# Fitting a nanobody to a strand and helix surface of a VWFA domain

A site made of an exposed strand and neighbouring helices poses two chemical problems: backbone groups need precisely placed hydrogen-bond partners, while nonpolar side chains need cover from water. The target here, a VWFA domain-containing protein, presented both.

Target sequence: MDLLVVVDGVTDYGAWRKVFDEDEGERAKFADSMEAGPLDNDKVAIVAYGVDMEAMGAFMGTPEFAERTSSIQTGVNLYNLEALSQ

Starting nanobody: EVQLLESGGGEVQPGGSLRLSCAASGFDIRINEMSWYRQAPGKQREWVSTINFFGRTNYAESVKGRFTISRDNAKNTLYLQMSSLRAEDTAVYYCAKGEGNNLYGPPPPVDYWGQGTLVTVKP

Modelled complex:
Amino acid sequence: MDLLVVVDGVTDYGAWRKVFDEDEGERAKFADSMEAGPLDNDKVAIVAYGVDMEAMGAFMGTPEFAERTSSIQTGVNLYNLEALSQ
Amino acid sequence: EVQLLESGGGEVQPGGSLRLSCAASGFDIRINEMSWYRQAPGKQREWVSTINFFGRTNYAESVKGRFTISRDNAKNTLYLQMSSLRAEDTAVYYCAKGEGNNLYGPPPPVDYWGQGTLVTVKP
């Protein structure tokens, strides 16, 4: 799937970005590409292509992920991406 | 355009089983936190169960071990398998779509409700 992921509760983008960058090797196992940038109102946008939803869910559902991320974010909103001209 | 259509309610004897279905349209249940709620006559609507986008399930203590939430992503349908039913389980059951996904805390606020399906467990 191709996704827009909007991350909520990112009050410290630098801290969030450090964790995101550290996870690059793991993200490469379940997505073809991911690019992230800050939004207004303590949010981050991630544009993700070629996502394996089951593998991403297995990664994000671990206690280790929660331990590393619970202080730097609170939740996510996921949206399907579809090209307007195919 | 979001619609949630519950079915599978009915009358059942104590100790019986029912499976509720919630057909969703206008959004993808794979990427949303989905819940079941219930409301007995004269009572407030109460949370029953939730499944989040990565498949983690949670249950109210009163139904734990008896009810199972699941989904069929290909059919865009949420399920509640109810077993060992008791008189106190009599209620209108509602399918609910969460506003987003909370990763670490209670379910998000509900932004869309179904119309409900009645489950009656005979005394």
């Amino acid at each position: 799937m191709d996704l827009l992921v909007v991350v909520d509760g990112v009050t410290d983008y630098g801290a969030w970005r450090k964790v995101f960058d550290e996870d690059e090797g793991e993200r490469a196992k379940f997505a073809d590409s991911m690019e992230a940038g800050p939004l207004d109102n303590d949010k981050v946008a991630i544009v993700a292509y070629g996502v394996d939803m089951e593998a991403m869910g297995a990664f994000m559902g671990t206690p280790e992920f929660a331990e590393r991320t619970s202080s730097i974010q609170t939740g996510v909103n996921l949206y399907n991406l579809e090209a307007l001209s195919q | 355009e979001v619609q949630l259509l519950e079915s599978g309610g009915g009358e059942v004897q104590p100790g019986g089983s029912l499976r509720l279905s919630c057909a969703a349209s206008g959004f993808d249940i794979r990427i949303n936190e989905m819940s079941w709620y219930r409301q007995a006559p004269g009572k407030q609507r109460e949370w029953v169960s939730t499944i989040n986008f990565f498949g983690r399930t949670n249950y109210a203590e009163s139904v734990k071990g008896r009810f199972t939430i699941s989904r069929d992503n290909a059919k865009n349908t949420l399920y509640l398998q109810m077993s060992s039913l008791r008189a106190e389980d009599t209620a209108v059951y509602y399918c609910a779509k969460g506003e987003g996904n909370n990763l670490y805390g209670p379910p998000p606020p509900v932004d869309y409700w179904g119309q409900g399906t009645l489950v009656t467990v005979k005394p």

All structures and outcomes came from computational prediction, and none was confirmed by experiment. Residues are numbered sequentially along each chain, without an antibody numbering scheme. Each design was made by editing the template, the best nanobody up to that point.

## CDR1 and CDR3 at the strand and helices

The first design combined I31Y+Y104T. Binder Ile31 in CDR1 had rested against target Leu78 and Tyr79, while binder Tyr104 in CDR3 lay along target Ala66, Thr69, Ser70, Gln73 and Thr74, hydrogen bonding to Thr69 and Gln73. Predicted binding was essentially unchanged, and the template stayed. Tyr31 shifted to target Met1 and Met53, and Thr104 reached only Ser70. New helix contacts from binder Phe53 and Phe54 may have offset the losses.

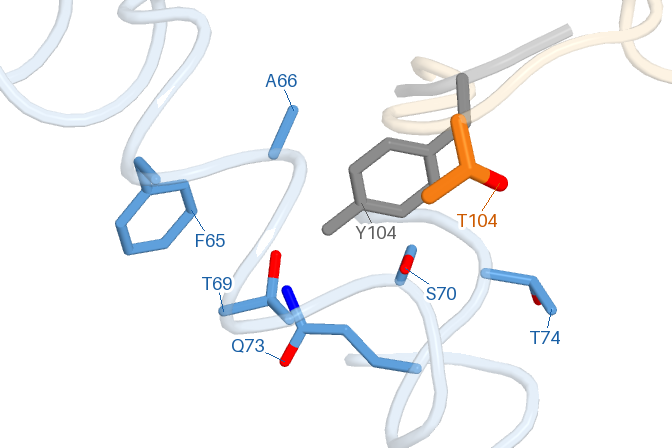
Y104T is shown near target Thr69, Ser70 and Gln73, with the old side chain gray, the new one orange and target residues blue. Each close-up shows one of several predicted models, with close polar atoms joined by dashes; only those that persist from model to model count as bonds in the text.

Next came G98A+G100Y. Binder Gly98 had no steady partner, and Gly100 only grazed target Val76 and Asn77. Predicted binding improved, and this design became the template. Tyr100 settled against target Gly75, Ala98 made no lasting contact, and binder Leu103 lost target Met60. The ring probably added useful surface, and replacing glycines may have stiffened the loop, but the edits were not tested separately.

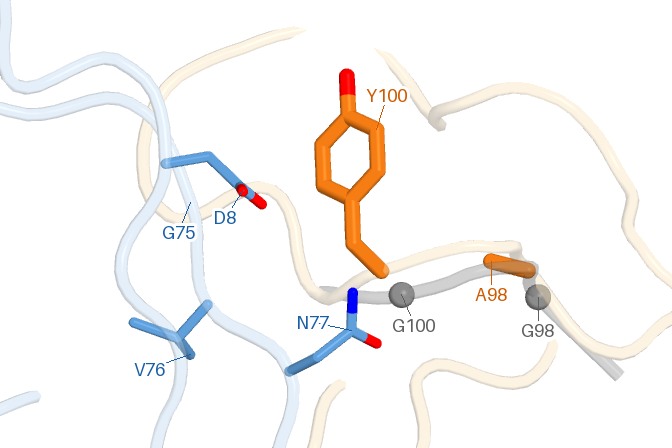
G98A+G100Y is shown with target Asp8, Gly75, Val76 and Asn77.

## CDR3 around target Val76, and the CDR1 rim

N101R replaced an asparagine that lay against target Val76 and hydrogen bonded to its backbone, partly through its own main chain. The predicted effect was strongly negative. No reliable bound arrangement emerged, so it is only an inference that the long, charged arginine fitted poorly beside the strand.

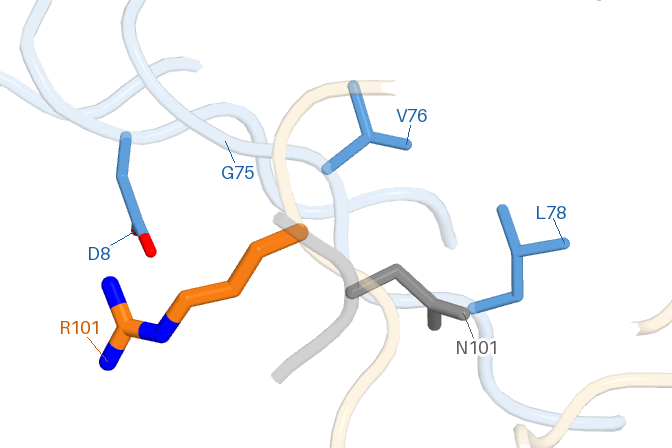
N101R is shown with target Gly75, Val76 and Leu78.

Y100M+N101Y changed both the ring on target Gly75 and the asparagine paired with target Val76. The combination was predicted to be severely damaging, and the nanobody could not be placed with confidence. Either losing the ring at 100 or crowding position 101 could have been responsible.

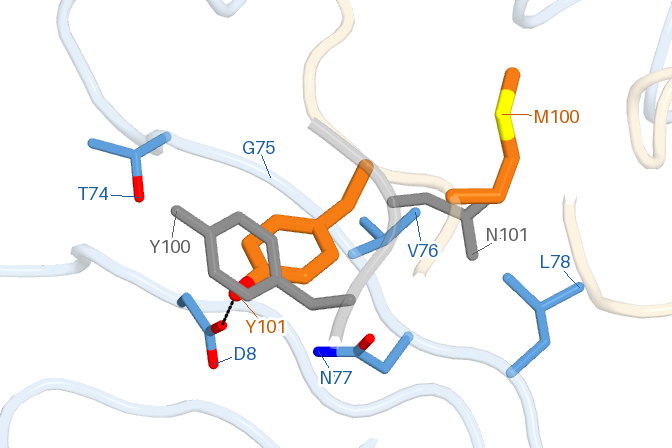
Y100M+N101Y is shown with target Asp8 and Thr74 through Leu78.

Y100K+N101Q+Y104T altered the same pair, along with the tyrosine bonded to target Thr69 and Gln73. This design was inferior by the score. Its placement was uncertain, leaving no dependable contacts with which to divide the blame.

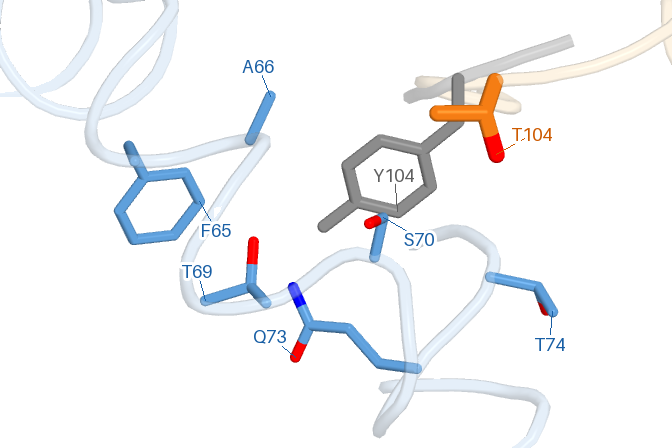
Y104T is shown near target Thr69 and Gln73, with the variant laid onto the template's pose.

In I31L+N102S, the outgoing isoleucine had touched target Leu78 and Tyr79, and the asparagine had brushed target Thr74. The pair was predicted to be tolerated, but was not carried forward. Both replacements kept those contacts, as might be expected of conservative edits. Elsewhere, hydrogen bonds to target Asn80 and Thr69 and a contact with Met1 disappeared, while binder Tyr100 gained target Thr74.

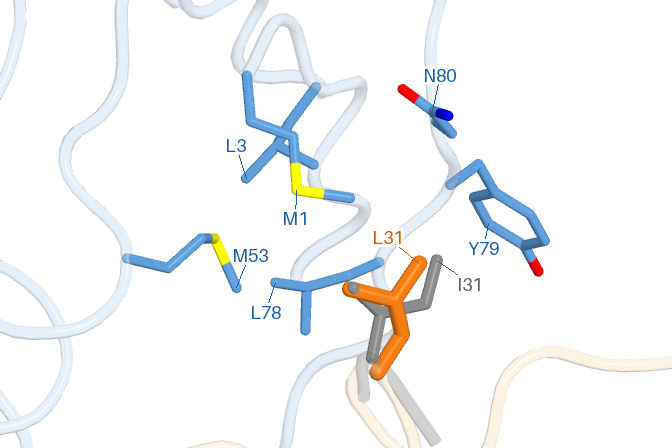
I31L is shown with target Met1, Leu78 and Tyr79.

L103R exchanged a leucine that sat against target Val76. Predicted affinity decreased sharply, and no trustworthy complex was obtained. A charged group was probably a poor substitute for hydrocarbon on this nonpolar patch.

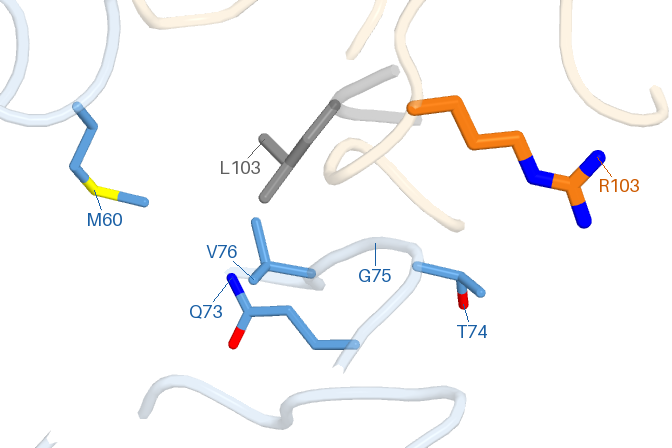
L103R is shown near target Met60 and Val76, with the variant laid onto the template's pose.

D28S+R30K+L103T changed that leucine and two CDR1 residues: Asp28, hydrogen bonded to target Asn80, and Arg30, which touched target Met1 and Met53. Predicted binding was greatly reduced, with no well-defined docking. Threonine, like arginine, may have lacked the nonpolar shape needed at 103, although the CDR1 edits could also have contributed.

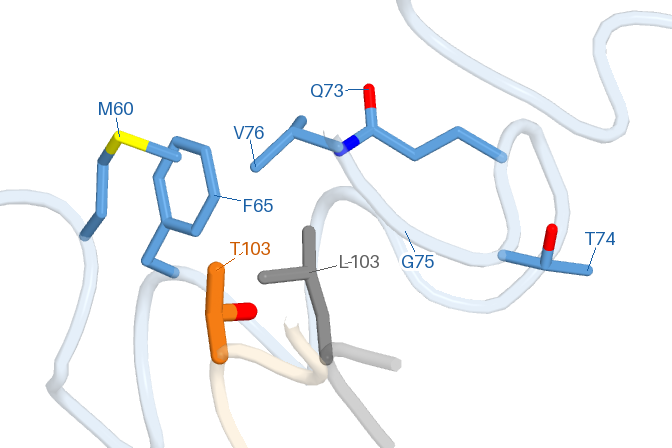
L103T is shown with target Met60, Gly75 and Val76.

N101Q alone lengthened the amide side chain at target Val76 by one methylene. The edit was predicted to be advantageous and entered the template. Gln101 kept the backbone pairing, binder Tyr100 gained packing and a hydrogen bond with target Asp8, and binder Ile31 reached target Met1, though the bond to target Asn80 was lost. The benefit therefore seemed indirect: glutamine may have let its neighbours settle more favorably, without the charge of arginine or the bulk of tyrosine.

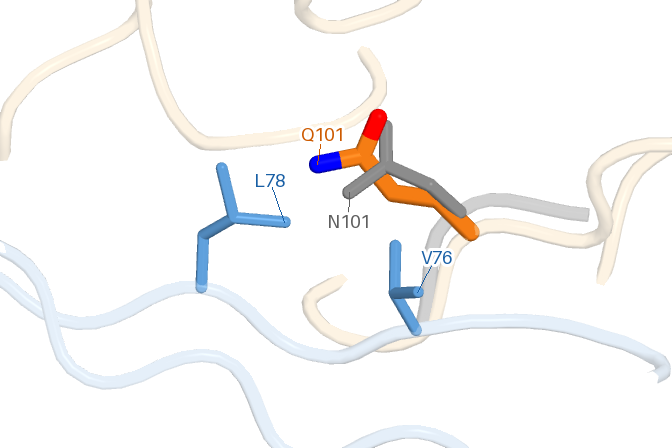
N101Q is shown with target Val76 and Leu78.

## Behind the CDR1 and CDR2 contacts

I29F+N32S+N52L changed three binder residues that had no steady contact with the target. Predicted affinity increased, and all three edits were carried forward. The new residues made no steady contact either, but binder Asp28 regained target Asn80, and binder Phe53 traded target Val76 for Met53. Altered loop support is a possible reason, though the contacts do not single out any edit.

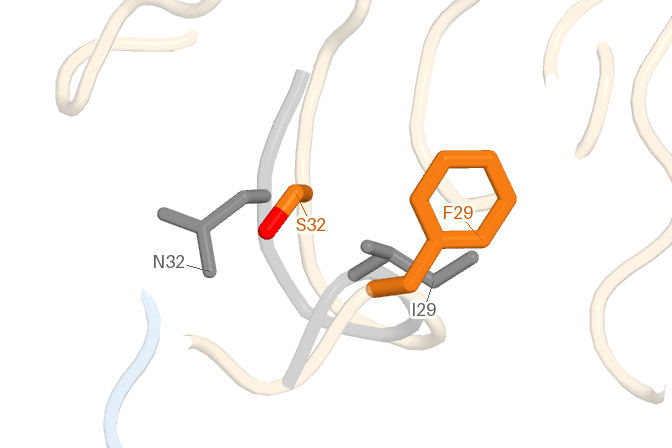
I29F and N32S are shown, with no target residue close enough to be drawn.

## CDR3 near target Asp8

I31V+Y100S shortened two side chains. Ile31 had covered target Met1, Leu78 and Tyr79. Tyr100 had lain against target Asp8 and Gly75, hydrogen bonding to Asp8, Thr74 and the Gly75 backbone. The design was far inferior by the score. Val31 retained only target Leu78 and Ser100 bonded to target Asn77, while binder Glu99 and Tyr104 lost bonds to target Asn77 and Gln73, respectively. Both replacements probably lacked reach.

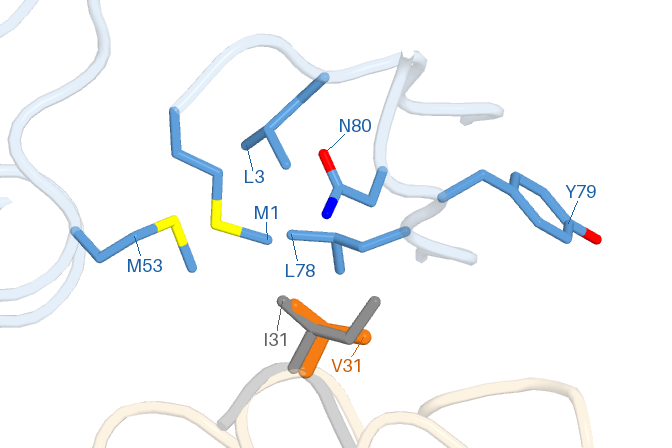
I31V is shown with target Met1, Leu78 and Tyr79.

Y100K put a positive charge in place of the tyrosine that linked target Asp8, Thr74 and Gly75. Predicted binding was greatly reduced. Lysine formed a salt bridge with Asp8 but gave up the other contacts. Charged groups pay heavily to shed water, and one ion pair apparently could not replace the ring's packing and hydrogen bonds.

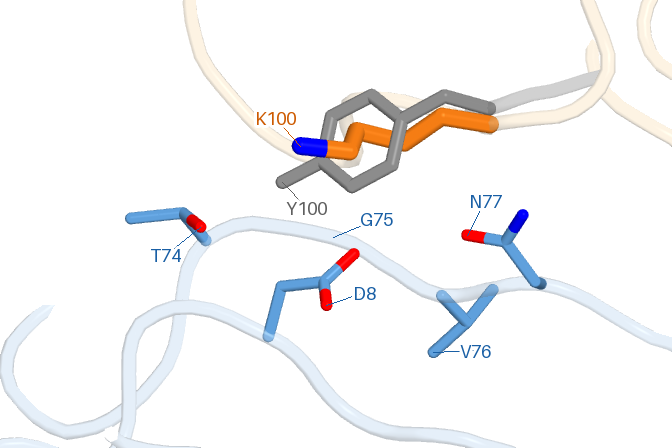
Y100K is shown with target Asp8, Thr74 and Gly75.

F54Y+Y100K repeated that exchange and added a hydroxyl to the CDR2 ring lying over target Gly57, Met60 and Gly61. The predicted effect was again strongly negative. Tyr54 kept the same partners, and Lys100 touched and formed a salt bridge with target Asp8. Since Y100K alone had been so costly, it was the likelier cause.

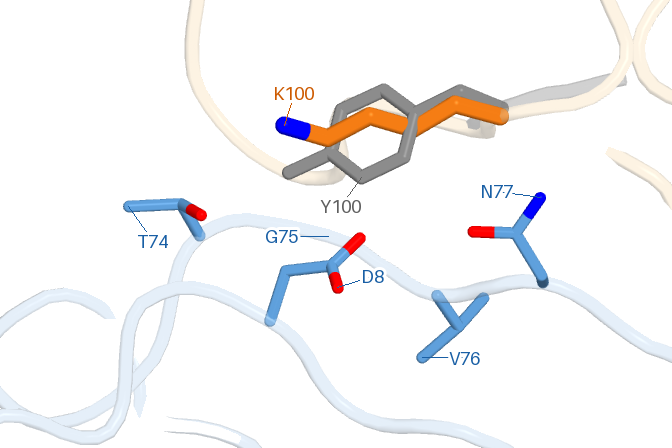
Y100K is shown with target Asp8 and Thr74 through Asn77.

Q101N restored the shorter amide at the position paired with the backbone of target Val76. The reversal was predicted to be highly damaging. Asn101 kept the pairing, and CDR3 even gained strand contacts, but binder Tyr100 lost its bond to target Asp8 and binder Ile31 lost target Met1 and Tyr79. This supported the inference that glutamine mattered through the positioning of other residues.

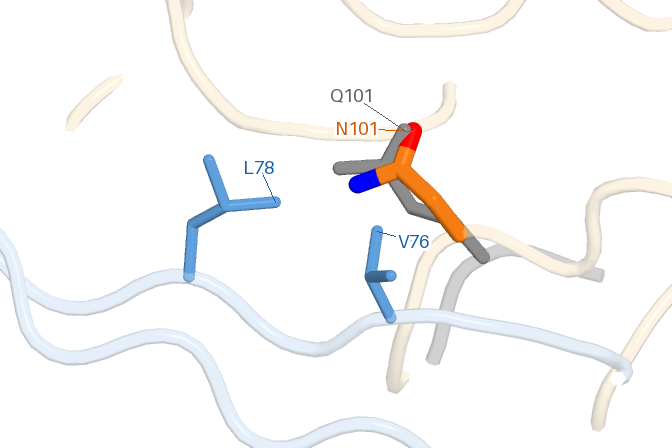
Q101N is shown with target Val76 and Leu78.

## The helical face and the patch around target Leu78

R56I replaced a CDR2 arginine that only skimmed target Met60, Thr62 and Ala66. Predicted affinity decreased. Ile56 came to rest on target Gly61, so the contacts offered no clear explanation.

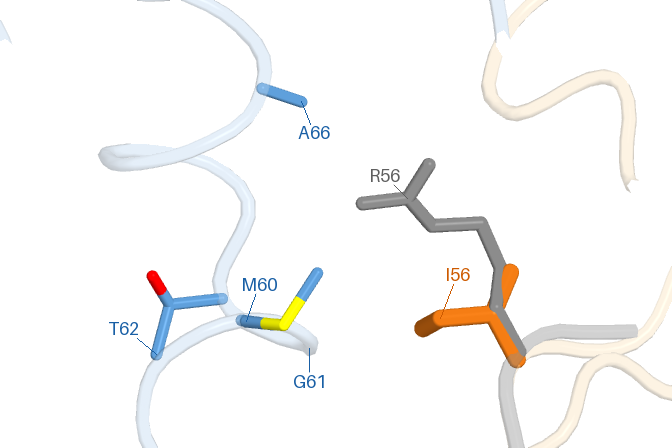
R56I is shown with target Met60, Gly61, Thr62 and Ala66.

I31Q introduced an amide where isoleucine had met target Met1, Leu78 and Tyr79. By the score this design was far inferior, and its binding geometry was unresolved. Glutamine was probably too polar and flexible for this largely hydrophobic patch.

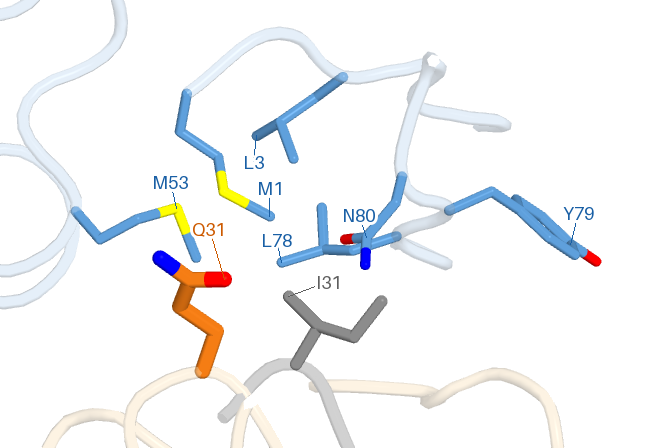
I31Q is shown with target Met1, Leu78 and Tyr79.

F54T+Y104L removed two rings, one over target Gly57, Met60 and Gly61, the other spanning target Ala66 to Thr74. Predicted binding was much reduced, and no convincing complex formed. Lost aromatic cover was a plausible cause. An earlier design had tolerated losing Tyr104, which cast suspicion on F54T, but its replacement and background differed.

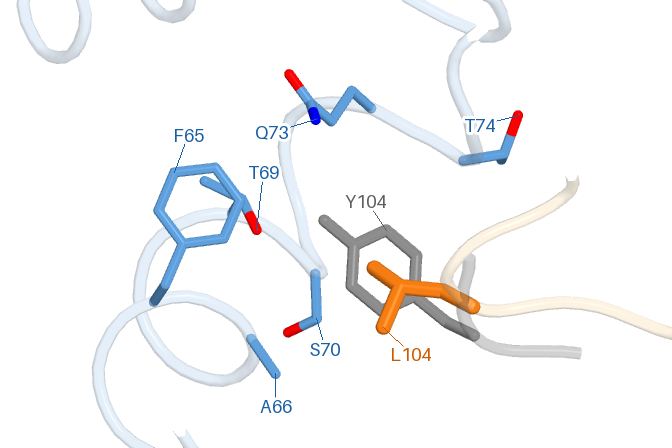
Y104L is shown with target Ala66, Thr69, Ser70 and Gln73.

I31L+Y100I+Q101N edited the isoleucine on the target's Leu78 patch, the tyrosine bonded to target Asp8 and the glutamine paired with target Val76. The predicted effect was negative. Leu31 kept its partners and Asn101 its backbone pairing. Ile100 lay against target Asp8 and Gly75 through Asn77 without hydrogen bonds, and binder Asp28 lost target Asn80. Broad packing at 100 may explain why the loss was milder than with Q101N alone.

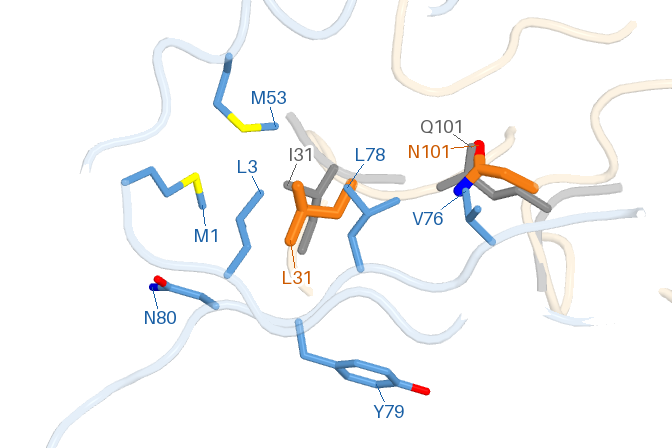
I31L and Q101N are shown with target Met1, Val76, Leu78 and Tyr79.

## The whole interface

The best design carried I29F+N32S+N52L+G98A+G100Y+N101Q. It was far superior to the starting nanobody by the score, and its interface was predicted with moderate confidence.

Final nanobody: EVQLLESGGGEVQPGGSLRLSCAASGFDFRISEMSWYRQAPGKQREWVSTILFFGRTNYAESVKGRFTISRDNAKNTLYLQMSSLRAEDTAVYYCAKAEYQNLYGPPPPVDYWGQGTLVTVKP

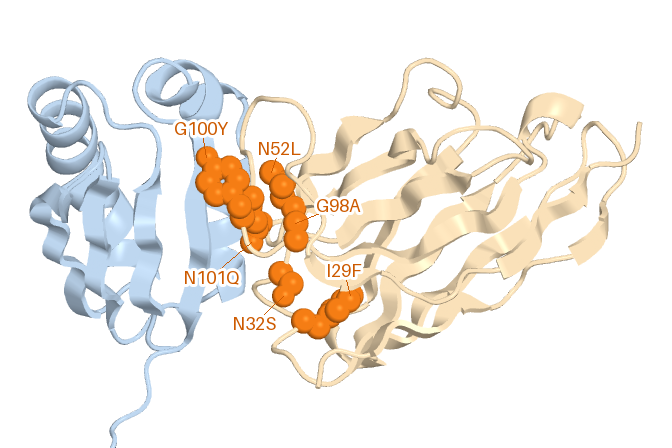
The final complex is shown with the target pale blue, the binder pale orange and side chains that differ from the start as orange spheres.

The predictions favored a CDR3 that paired with the target backbone at Thr74, Val76 and their surroundings while covering the adjacent surface. That meant tyrosine at binder position 100 to reach target Asp8 and Gly75, glutamine at 101, and nonpolar leucine at 103. Binder Tyr104 covered the nearby helix, although one combination tolerated its loss.

Outside CDR3, they favored a hydrophobic residue the size of isoleucine or leucine at 31. Binder Phe53 and Phe54 supplied aromatic cover around target Met60, though neither was tested alone, and the edits at 29, 32 and 52 helped as a group. The predictions argued against positive charge at 100, 101 or 103, glutamine at 31 and isoleucine at 56. They also warned against counting on a new salt bridge or extra packing when it displaced contacts already in place.